Substitutions in a minibinder against GTP pyrophosphokinase

The target is GTP pyrophosphokinase from the Bacillus cereus group.

Target sequence: MLLSKQALDKREILISKSKRIAFALEKATELHFGQVRKASKYSFMEHPIAVAYTLLIAGASEELIIAGILHDTVEDTSYTLKQLSEDFGNSVAILVASNTEKKYNEDGRERSWDDRKLDTIIGMSTKTPEEIMLLIADKLDNIVSLQHIAKTVEFQGEKFNKYFKRGINDQIWYFVEISKRLKINTNTPDFFYVYLDEVEKFVAEYKNRI

Starting binder sequence: MEDKLTPKEKENALKMTEELAEAGVEFNKLDSEGKLTPEKKEELYQQAADIHDKYRGKGSKYFEEKIEANKNQ

Predicted complex (target, then binder):
């Protein structure tokens, strides 16, 4: 399957919600052409579909759901925030921008993993409620995906670091730091408890495993 | 009420996105195996453009630009 059964079902539900959501899915599929999820044979579209569906069931606005669909298009493709604003409006472009990492310094040097993740953690204090919802939905799918990869690598005798620059303990650090900020941020939506539950499961299973 | 797709529009959107994903995964597979020649790349981009035309009745500016960029490399 080029998409998992779950992703196929979620896509059908999302497409049925509105023409704008359907067009966003079409655009994201076009832009992510030739991309696959790490350690997977599935299309990269598995991720934006999962993020958008999480936002849908959390009661997000149409524009936030569309931002979930498109949230990696500027970061991972040639699509620009200007093009995104022209195609889907400035509100969607602002939301996508809030979840887009700065990969390079002004001098063109690539920024470290630590610096990029610290930007996210520090920047949470100034995010709006919708920007926090987008962040949570994105990171929730990252945790679920990492759990699957970690299980698959163990079954096949492959090392986790084959697919990621940083090991599981660094990933745990990042998810835990996000949860700490969510607990104290006044804009944190109620559904963050789903994220917290997944972080606790991931820590319990994988903390300090070889 | 949200502006929704008709049943036929929904069927077309599902089919188009599925066929684009299939071509995209093949593109990735060939690239990862070192088998994505410029000719094969153009073929797959043209296939993607044709899929878009089949379901939307017009070409894709995105894939047309990819085809042109590939020729200029």
């Amino acid at each position: 399957m080029l998409l998992s059964k779950q992703a196929l079902d979620k896509r059908e539900i999302l497409i049925s919600k509105s023409k704008r959501i359907a067009f966003a899915l079409e655009k994201a599929t076009e832009l992510h052409f030739g991309q696959v999820r790490k350690a997977s044979k599935y299309s990269f579209m598995e991720h934006p579909i999962a993020v958008a569906y999480t936002l849908l069931i959390a009661g997000a606005s149409e524009e936030l759901i569309i931002a979930g669909i498109l949230h990696d298009t500027v970061e991972d493709t040639s699509y620009t925030l200007k093009q995104l604003s022209e195609d889907f409006g400035n509100s969607v472009a602002i939301l996508v921008a809030s979840n887009t990492e700065k990969k390079y310094n002004e001098d063109g040097r690539e920024r470290s993993w630590d610096d990029r993740k610290l930007d996210t953690i520090i920047g949470m204090s100034t995010k709006t409620p919708e920007e926090i919802m987008l962040l949570i939905a994105d990171k929730l799918d990252n945790i679920v995906s990492l759990q699957h990869i970690a299980k698959t690598v163990e079954f096949q005798g492959e090392k986790f670091n084959k697919y990621f620059k940083r090991g599981i303990n660094d990933q745990i650090w990042y998810f835990v730091e996000i949860s700490k900020r969510l607990k104290i941020n006044t804009n944190t939506p109620d559904f963050f408890y789903v994220y917290l539950d997944e972080v606790e499961k991931f820590v319990a299973e994988y903390k300090n495993r070889i | 009420m949200e502006d929704k797709l008709t049943p036929k529009e929904k069927e077309n959107a599902l089919k188009m996105t599925e066929e684009l994903a299939e071509a995209g995964v093949e593109f990735n597979k060939l690239d990862s195996e070192g088998k994505l020649t410029p000719e094969k790349k153009e073929e797959l981009y043209q296939q993607a453009a044709d899929i878009h035309d089949k379901y939307r009745g017009k070409g894709s500016k995105y894939f047309e630009e990819k085809i042109e960029a590939n020729k200029n490399q």

All structures and binding effects described here come from computation, and none has been measured.

Mutant 1. Y45V with R56Y may render the binder far less potent at binding the target than the starting design. In the binder's second helix, Tyr45 packs against target Phe33, and further along, Arg56 forms a salt bridge with target Glu26. Valine has less reach than tyrosine, and tyrosine lacks arginine's charge. The mutant has no reliable modelled placement on the target, and either loss could be responsible. Neither substitution is kept.

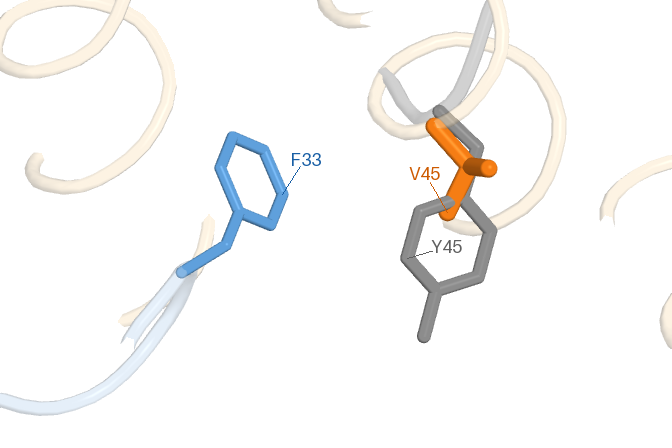
Y45V near target Phe33, with the mutant overlaid on the earlier design's pose, the old side chain gray, the new one orange and target residues blue. These views use one predicted model apiece and draw its polar contacts as dashes; a bond that most other predictions lack is treated as absent in the text.

Mutant 2. For L5A with Y62K, predicted binding to the target is much lower. Leu5, in the binder's opening loop, rests on target Lys19 and Ala22, while Tyr62, in its third helix, lies against target Glu30 and Leu31. The mutant cannot be positioned with confidence. Lysine might seem a good partner for Glu30, but the pair gives up nonpolar surface at two separate sites, which may matter more. The starting design is retained.

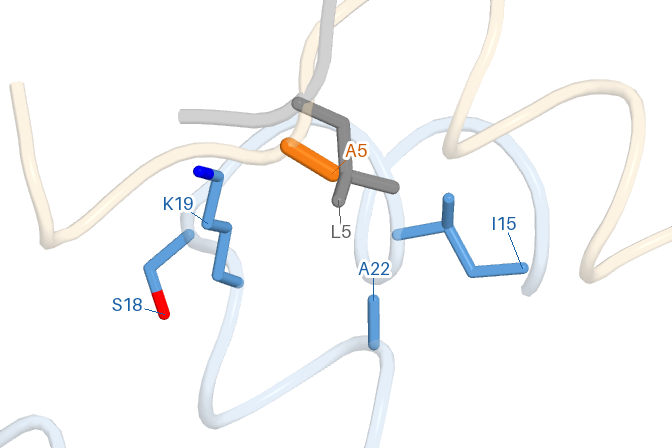
L5A, overlaid on the earlier design's pose, with target Ile15, Ser18, Lys19 and Ala22.

Mutant 3. What A23M and Y62N are expected to do to binding is weaken it greatly. Ala23, in the binder's first helix, sits against target Phe33, where methionine may be too long. Asparagine at binder position 62 offers little of the surface that tyrosine lays on target Glu30 and Leu31. No dependable bound arrangement emerges, so crowding and lost packing remain only possible explanations. Both substitutions are dropped.

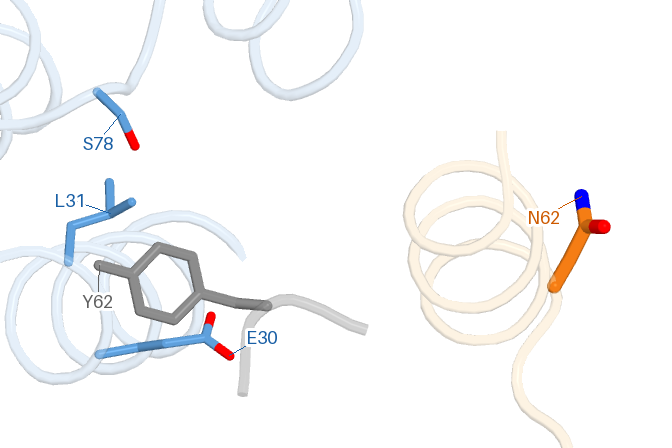
Y62N, overlaid on the earlier design's pose, with target Glu30, Leu31 and Ser78.

Mutant 4. Substitution: F63R; predicted classification: strongly affinity-reducing. Phe63, in the binder's third helix, packs against target Glu30 and Phe33, and with arginine in its place the binding geometry becomes uncertain. Because this is a single change, it points directly to the value of Phe63. The site probably needs a nonpolar ring more than a positive charge, despite the nearby glutamate. Phe63 stays.

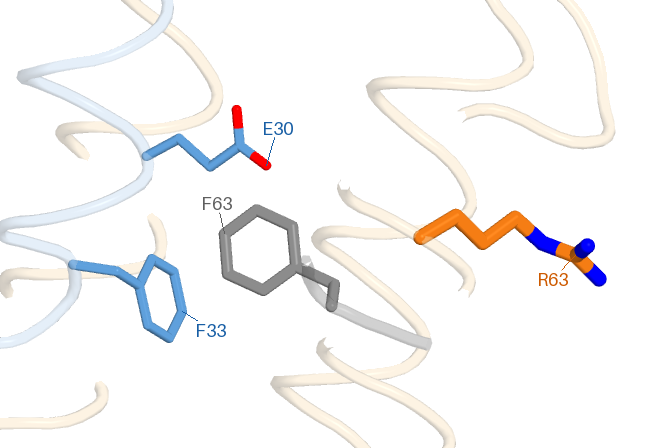
F63R with target Glu30 and Phe33.

Mutant 5. S60H may make the binder less potent than the best design so far, which is still the starting sequence. Ser60, in the loop before the binder's third helix, hydrogen-bonds to target Glu30, and histidine does the same. The contacts therefore do not explain the decline, although a bulky ring may suit this loop less well than serine. The substitution is not kept.

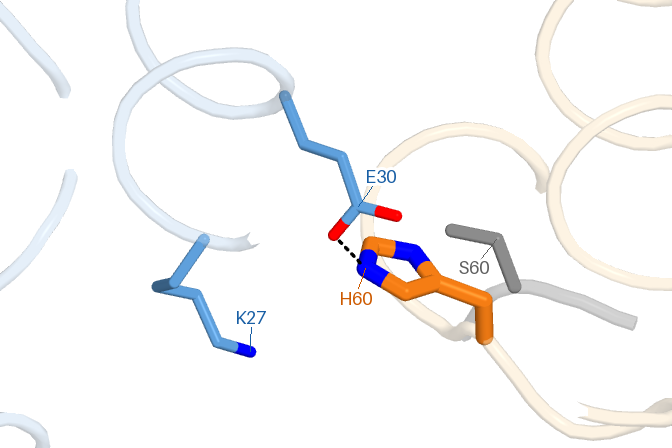
S60H with target Lys27 and Glu30.

Mutant 6. For D3E, computed binding to the target is higher. Asp3, in the binder's opening loop, holds target Lys19 through a hydrogen bond between their backbones. Glutamate keeps that bond and also packs against the lysine and forms a salt bridge with it, presumably because the extra methylene brings its charge within reach. Binder Glu9 gains a salt bridge to Lys19 as well, and binder Thr17 shifts its packing from target Thr29 to Arg11. This mutant becomes the best design so far.

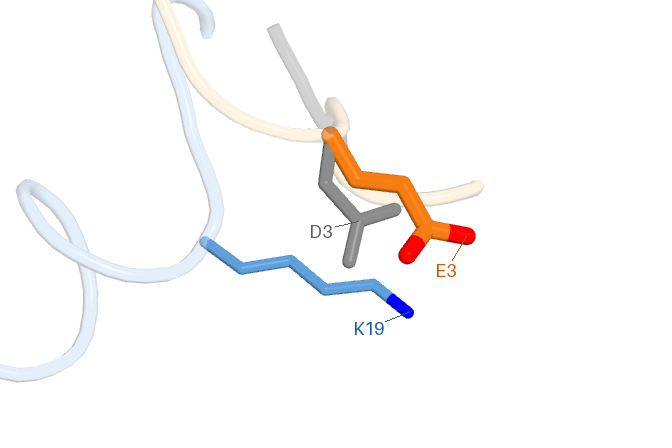
D3E with target Lys19.

Mutant 7. What F27Y and Y62A do to predicted binding is weaken it sharply relative to the D3E design. At position 27, in the binder's first helix, tyrosine packs on target Phe33 and Gly34 just as phenylalanine does. At binder position 62, alanine loses target Leu31 and only grazes Glu30. The visible loss is thus at position 62, but a cost from the added hydroxyl at position 27 cannot be excluded. Neither change is carried forward.

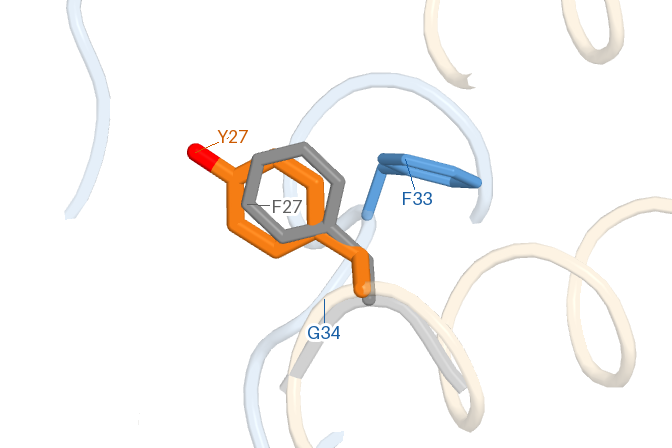
F27Y with target Phe33 and Gly34.

Mutant 8. Substitution: Y45K; modelled classification: strongly affinity-reducing. The ring of binder Tyr45 that packs against target Phe33 gives way to a flexible, charged chain, and no convincing complex is obtained. Unlike mutant 1, this mutant leaves binder Arg56 intact, so replacing Tyr45 can be enough to cause a large decline. Aromatic packing against Phe33 is probably what lysine fails to supply. Tyr45 is retained.

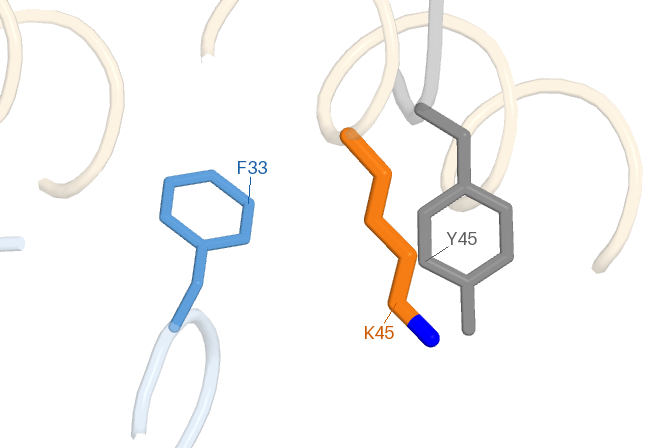
Y45K with target Phe33.

Mutant 9. G24A with Y45G may leave the binder far less potent than the best design so far. Gly24, in the binder's first helix, makes only glancing contact with target Phe33 and Gly34, and there may be little room for a methyl group. Glycine at binder position 45 removes the ring that meets Phe33 and tends to destabilize a helix. The mutant's placement is unresolved. Given mutant 8, the loss of Tyr45 could suffice, so G24A cannot be judged separately. Both are discarded.

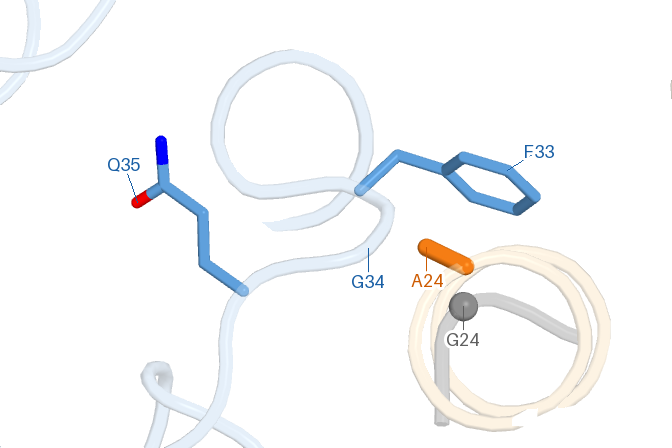
G24A, overlaid on the earlier design's pose, with target Phe33, Gly34 and Gln35.

Mutant 10. For E2S, binding to the target is predicted to be much higher. Glu2, in the binder's opening loop, lies against target Glu62, placing two negative charges close together. Serine is small and neutral, hydrogen-bonds to Glu62 through both its side chain and its backbone, and packs on target Arg20. Binder Met1 also gains contact with target Ile21. Exchanging repulsion for hydrogen bonds is the likely source of the gain. E2S joins D3E in the best design so far.

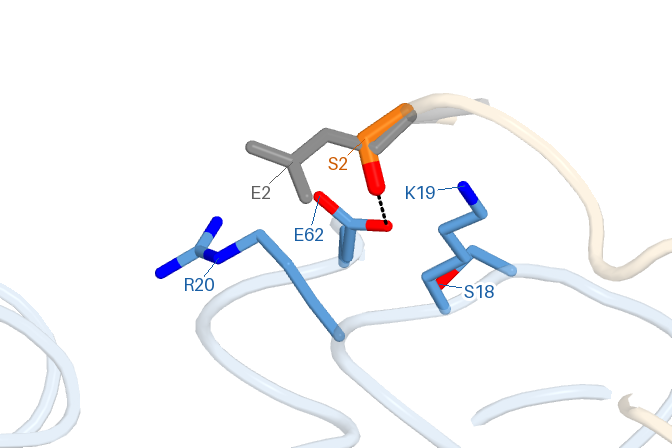
E2S with target Ser18, Lys19, Arg20 and Glu62.

Mutant 11. What E18S and A21I, both in the binder's first helix, are computed to do to binding is strengthen it. Ser18 replaces the salt bridge from Glu18 to target Arg11 with a hydrogen bond. Ala21 only brushes target Leu2, Thr29 and Ser43, whereas isoleucine packs against these and reaches target Leu3 and Met45. Binder Thr17 moves its packing from Arg11 back to Thr29. Filling this largely nonpolar pocket plausibly helps, although the two substitutions are not tested apart. Both are carried forward.

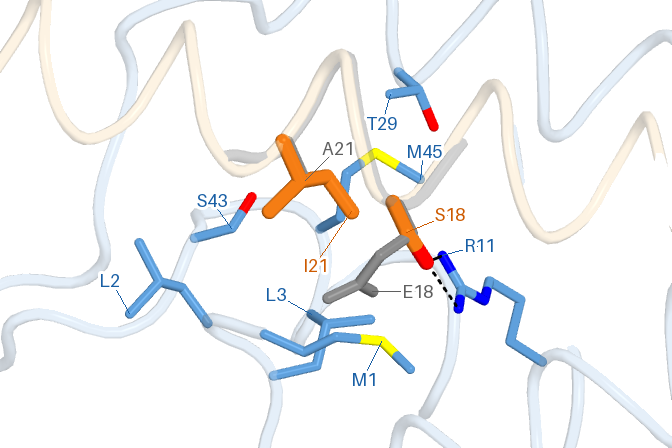
A21I and E18S with target Met1, Leu2, Leu3, Arg11, Thr29, Ser43 and Met45.

Mutant 12. Substitution: I21N; predicted classification: affinity-reducing. Asparagine at binder position 21 retains contact with target Ser43 but loses Leu2, Leu3, Thr29 and Met45. Binder Thr17 regains packing on target Arg11, apparently without making up the difference. Since asparagine is polar and not much smaller than isoleucine, the result suggests that the pocket prefers a hydrophobic occupant. Ile21 stays.

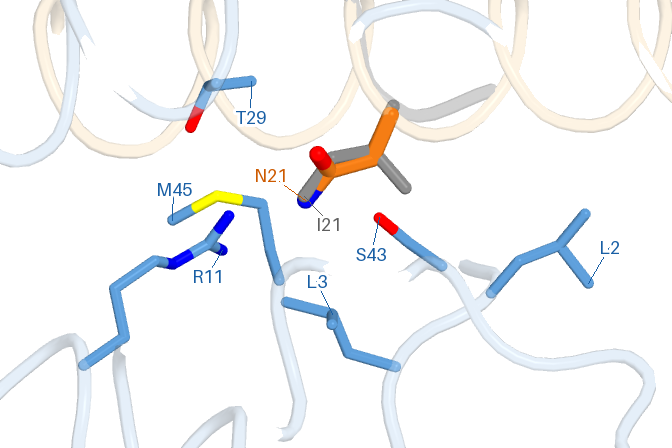
I21N with target Leu2, Leu3, Arg11, Thr29, Ser43 and Met45.

Mutant 13. Y62M may leave the binder about as potent as the best design so far. Methionine packs on target Glu30 and Leu31, as tyrosine does. Elsewhere, binder Leu20 gains contact with Glu30, while binder Ser60 loses its hydrogen bond to that residue and binder Asn28 stops packing on target Gly34. Position 62 thus seems to need a sizeable nonpolar surface but not necessarily a ring, consistent with the declines in the double mutants carrying lysine, asparagine or alanine here. With no clear gain, Tyr62 is kept.

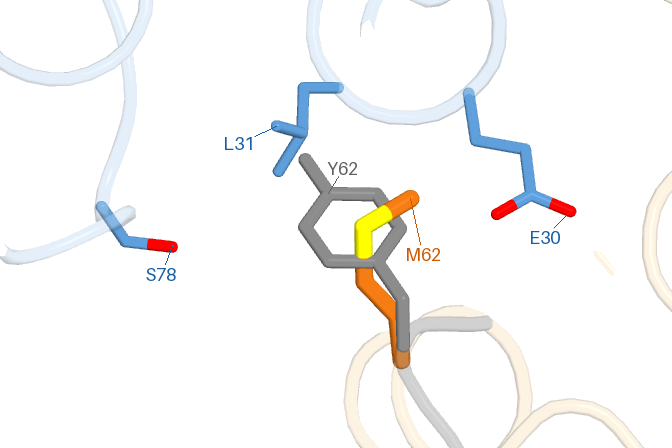
Y62M with target Glu30, Leu31 and Ser78.

Mutant 14. For I21F with Y45I, expected binding to the target is much lower. Phenylalanine at binder position 21 keeps the contacts of isoleucine and adds target Arg11. Isoleucine at binder position 45, however, makes no persistent contact with the target, and binder Val25 loses target Ser43. Losing the Tyr45 contact with target Phe33 fits the other declines involving this position, though Phe21 may also crowd its pocket. Neither substitution is adopted.

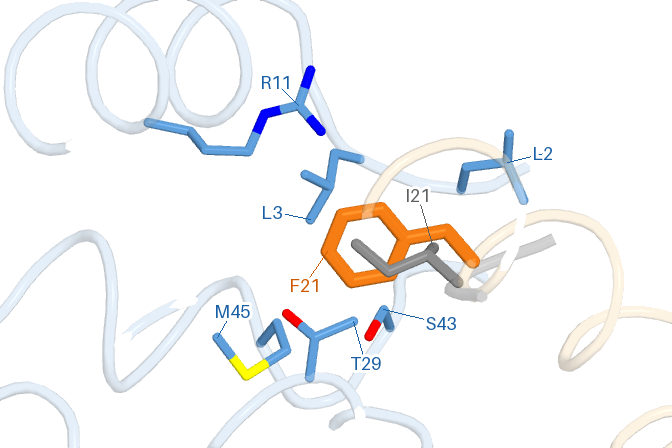
I21F with target Leu2, Leu3, Arg11, Thr29, Ser43 and Met45.

Mutant 15. What L20F does to modelled binding is weaken it. Leu20, in the binder's first helix, packs against target Thr29, and phenylalanine keeps this contact while extending to target Glu30. The contacts alone do not account for the result. The larger, more rigid ring may fit poorly beside the glutamate, and touching more of the target need not mean binding it better. Leu20 is retained.

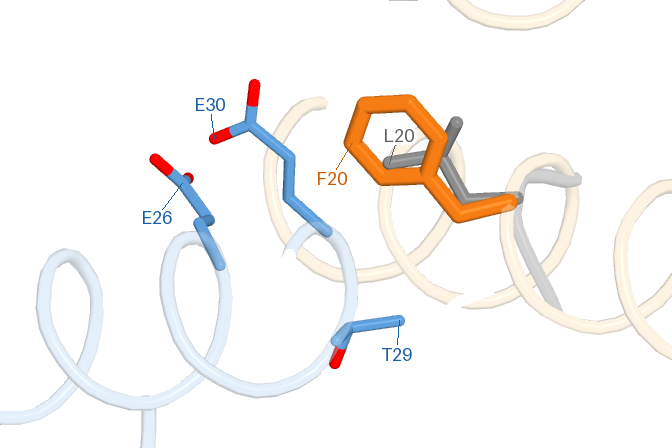
L20F with target Glu26, Thr29 and Glu30.

Mutant 16. Substitution: K10F; computed classification: approximately affinity-neutral. Lys10, early in the binder's first helix, packs on target Glu12, forms a salt bridge with it and hydrogen-bonds to target Ser16. Phenylalanine gives up both polar interactions but packs against Glu12, Ile15 and Ser16. The added nonpolar contact may roughly offset the loss. Lys10 is kept.

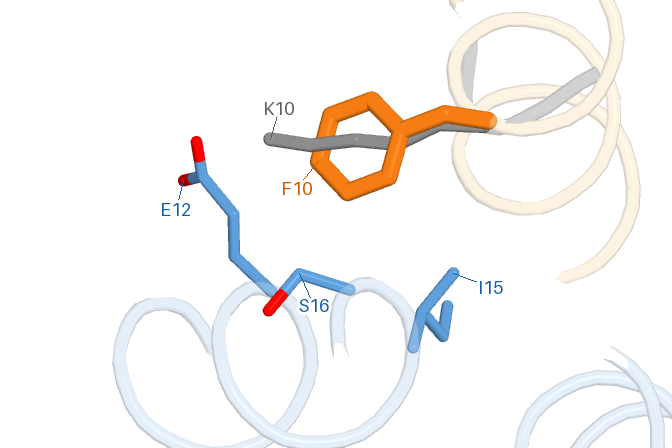
K10F with target Glu12, Ile15 and Ser16.

The best design overall is mutant 11, which carries E2S, D3E, E18S and A21I. Its interface is modelled with confidence, and it is predicted to bind far better than the starting design.

Final binder sequence: MSEKLTPKEKENALKMTSELIEAGVEFNKLDSEGKLTPEKKEELYQQAADIHDKYRGKGSKYFEEKIEANKNQ

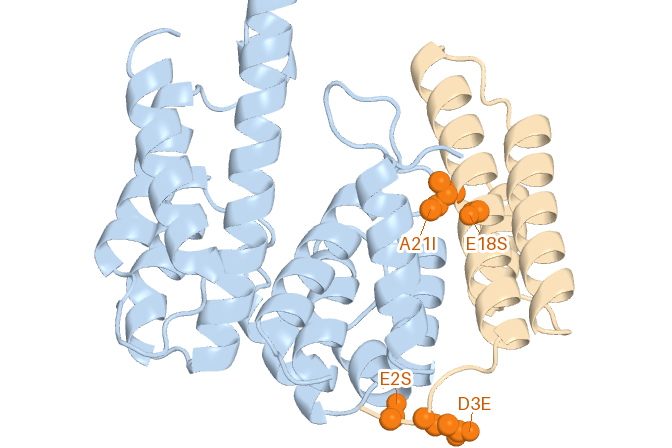
The whole final complex, with the target pale blue, the binder pale orange and the side chains that differ from the start shown as orange spheres.

Against this target, the predictions favor a binder that surrounds target Phe33 with nonpolar groups. Binder Tyr45 and Phe63 have the most direct support, and Ala23, Phe27 and Ala48 complete the cluster. A charged replacement at either 45 or 63 is strongly disfavored, and every mutant lacking Tyr45 fares much worse. Binder position 62 appears to need enough nonpolar surface to cover target Glu30 and Leu31, which tyrosine or methionine provides. Position 21 favors a hydrophobic side chain such as isoleucine over polar asparagine in the pocket lined by target Leu2, Leu3, Thr29, Ser43 and Met45.

At the binder's N-terminus, the predictions favor a small, neutral hydrogen-bonding residue at position 2, avoiding negative charge beside target Glu62, and a glutamate at position 3 to reach target Lys19. Position 10 accepts either lysine or phenylalanine. Added bulk is best avoided at positions 20 and 60, near target Glu30, where leucine and serine are preferred to the larger rings tried.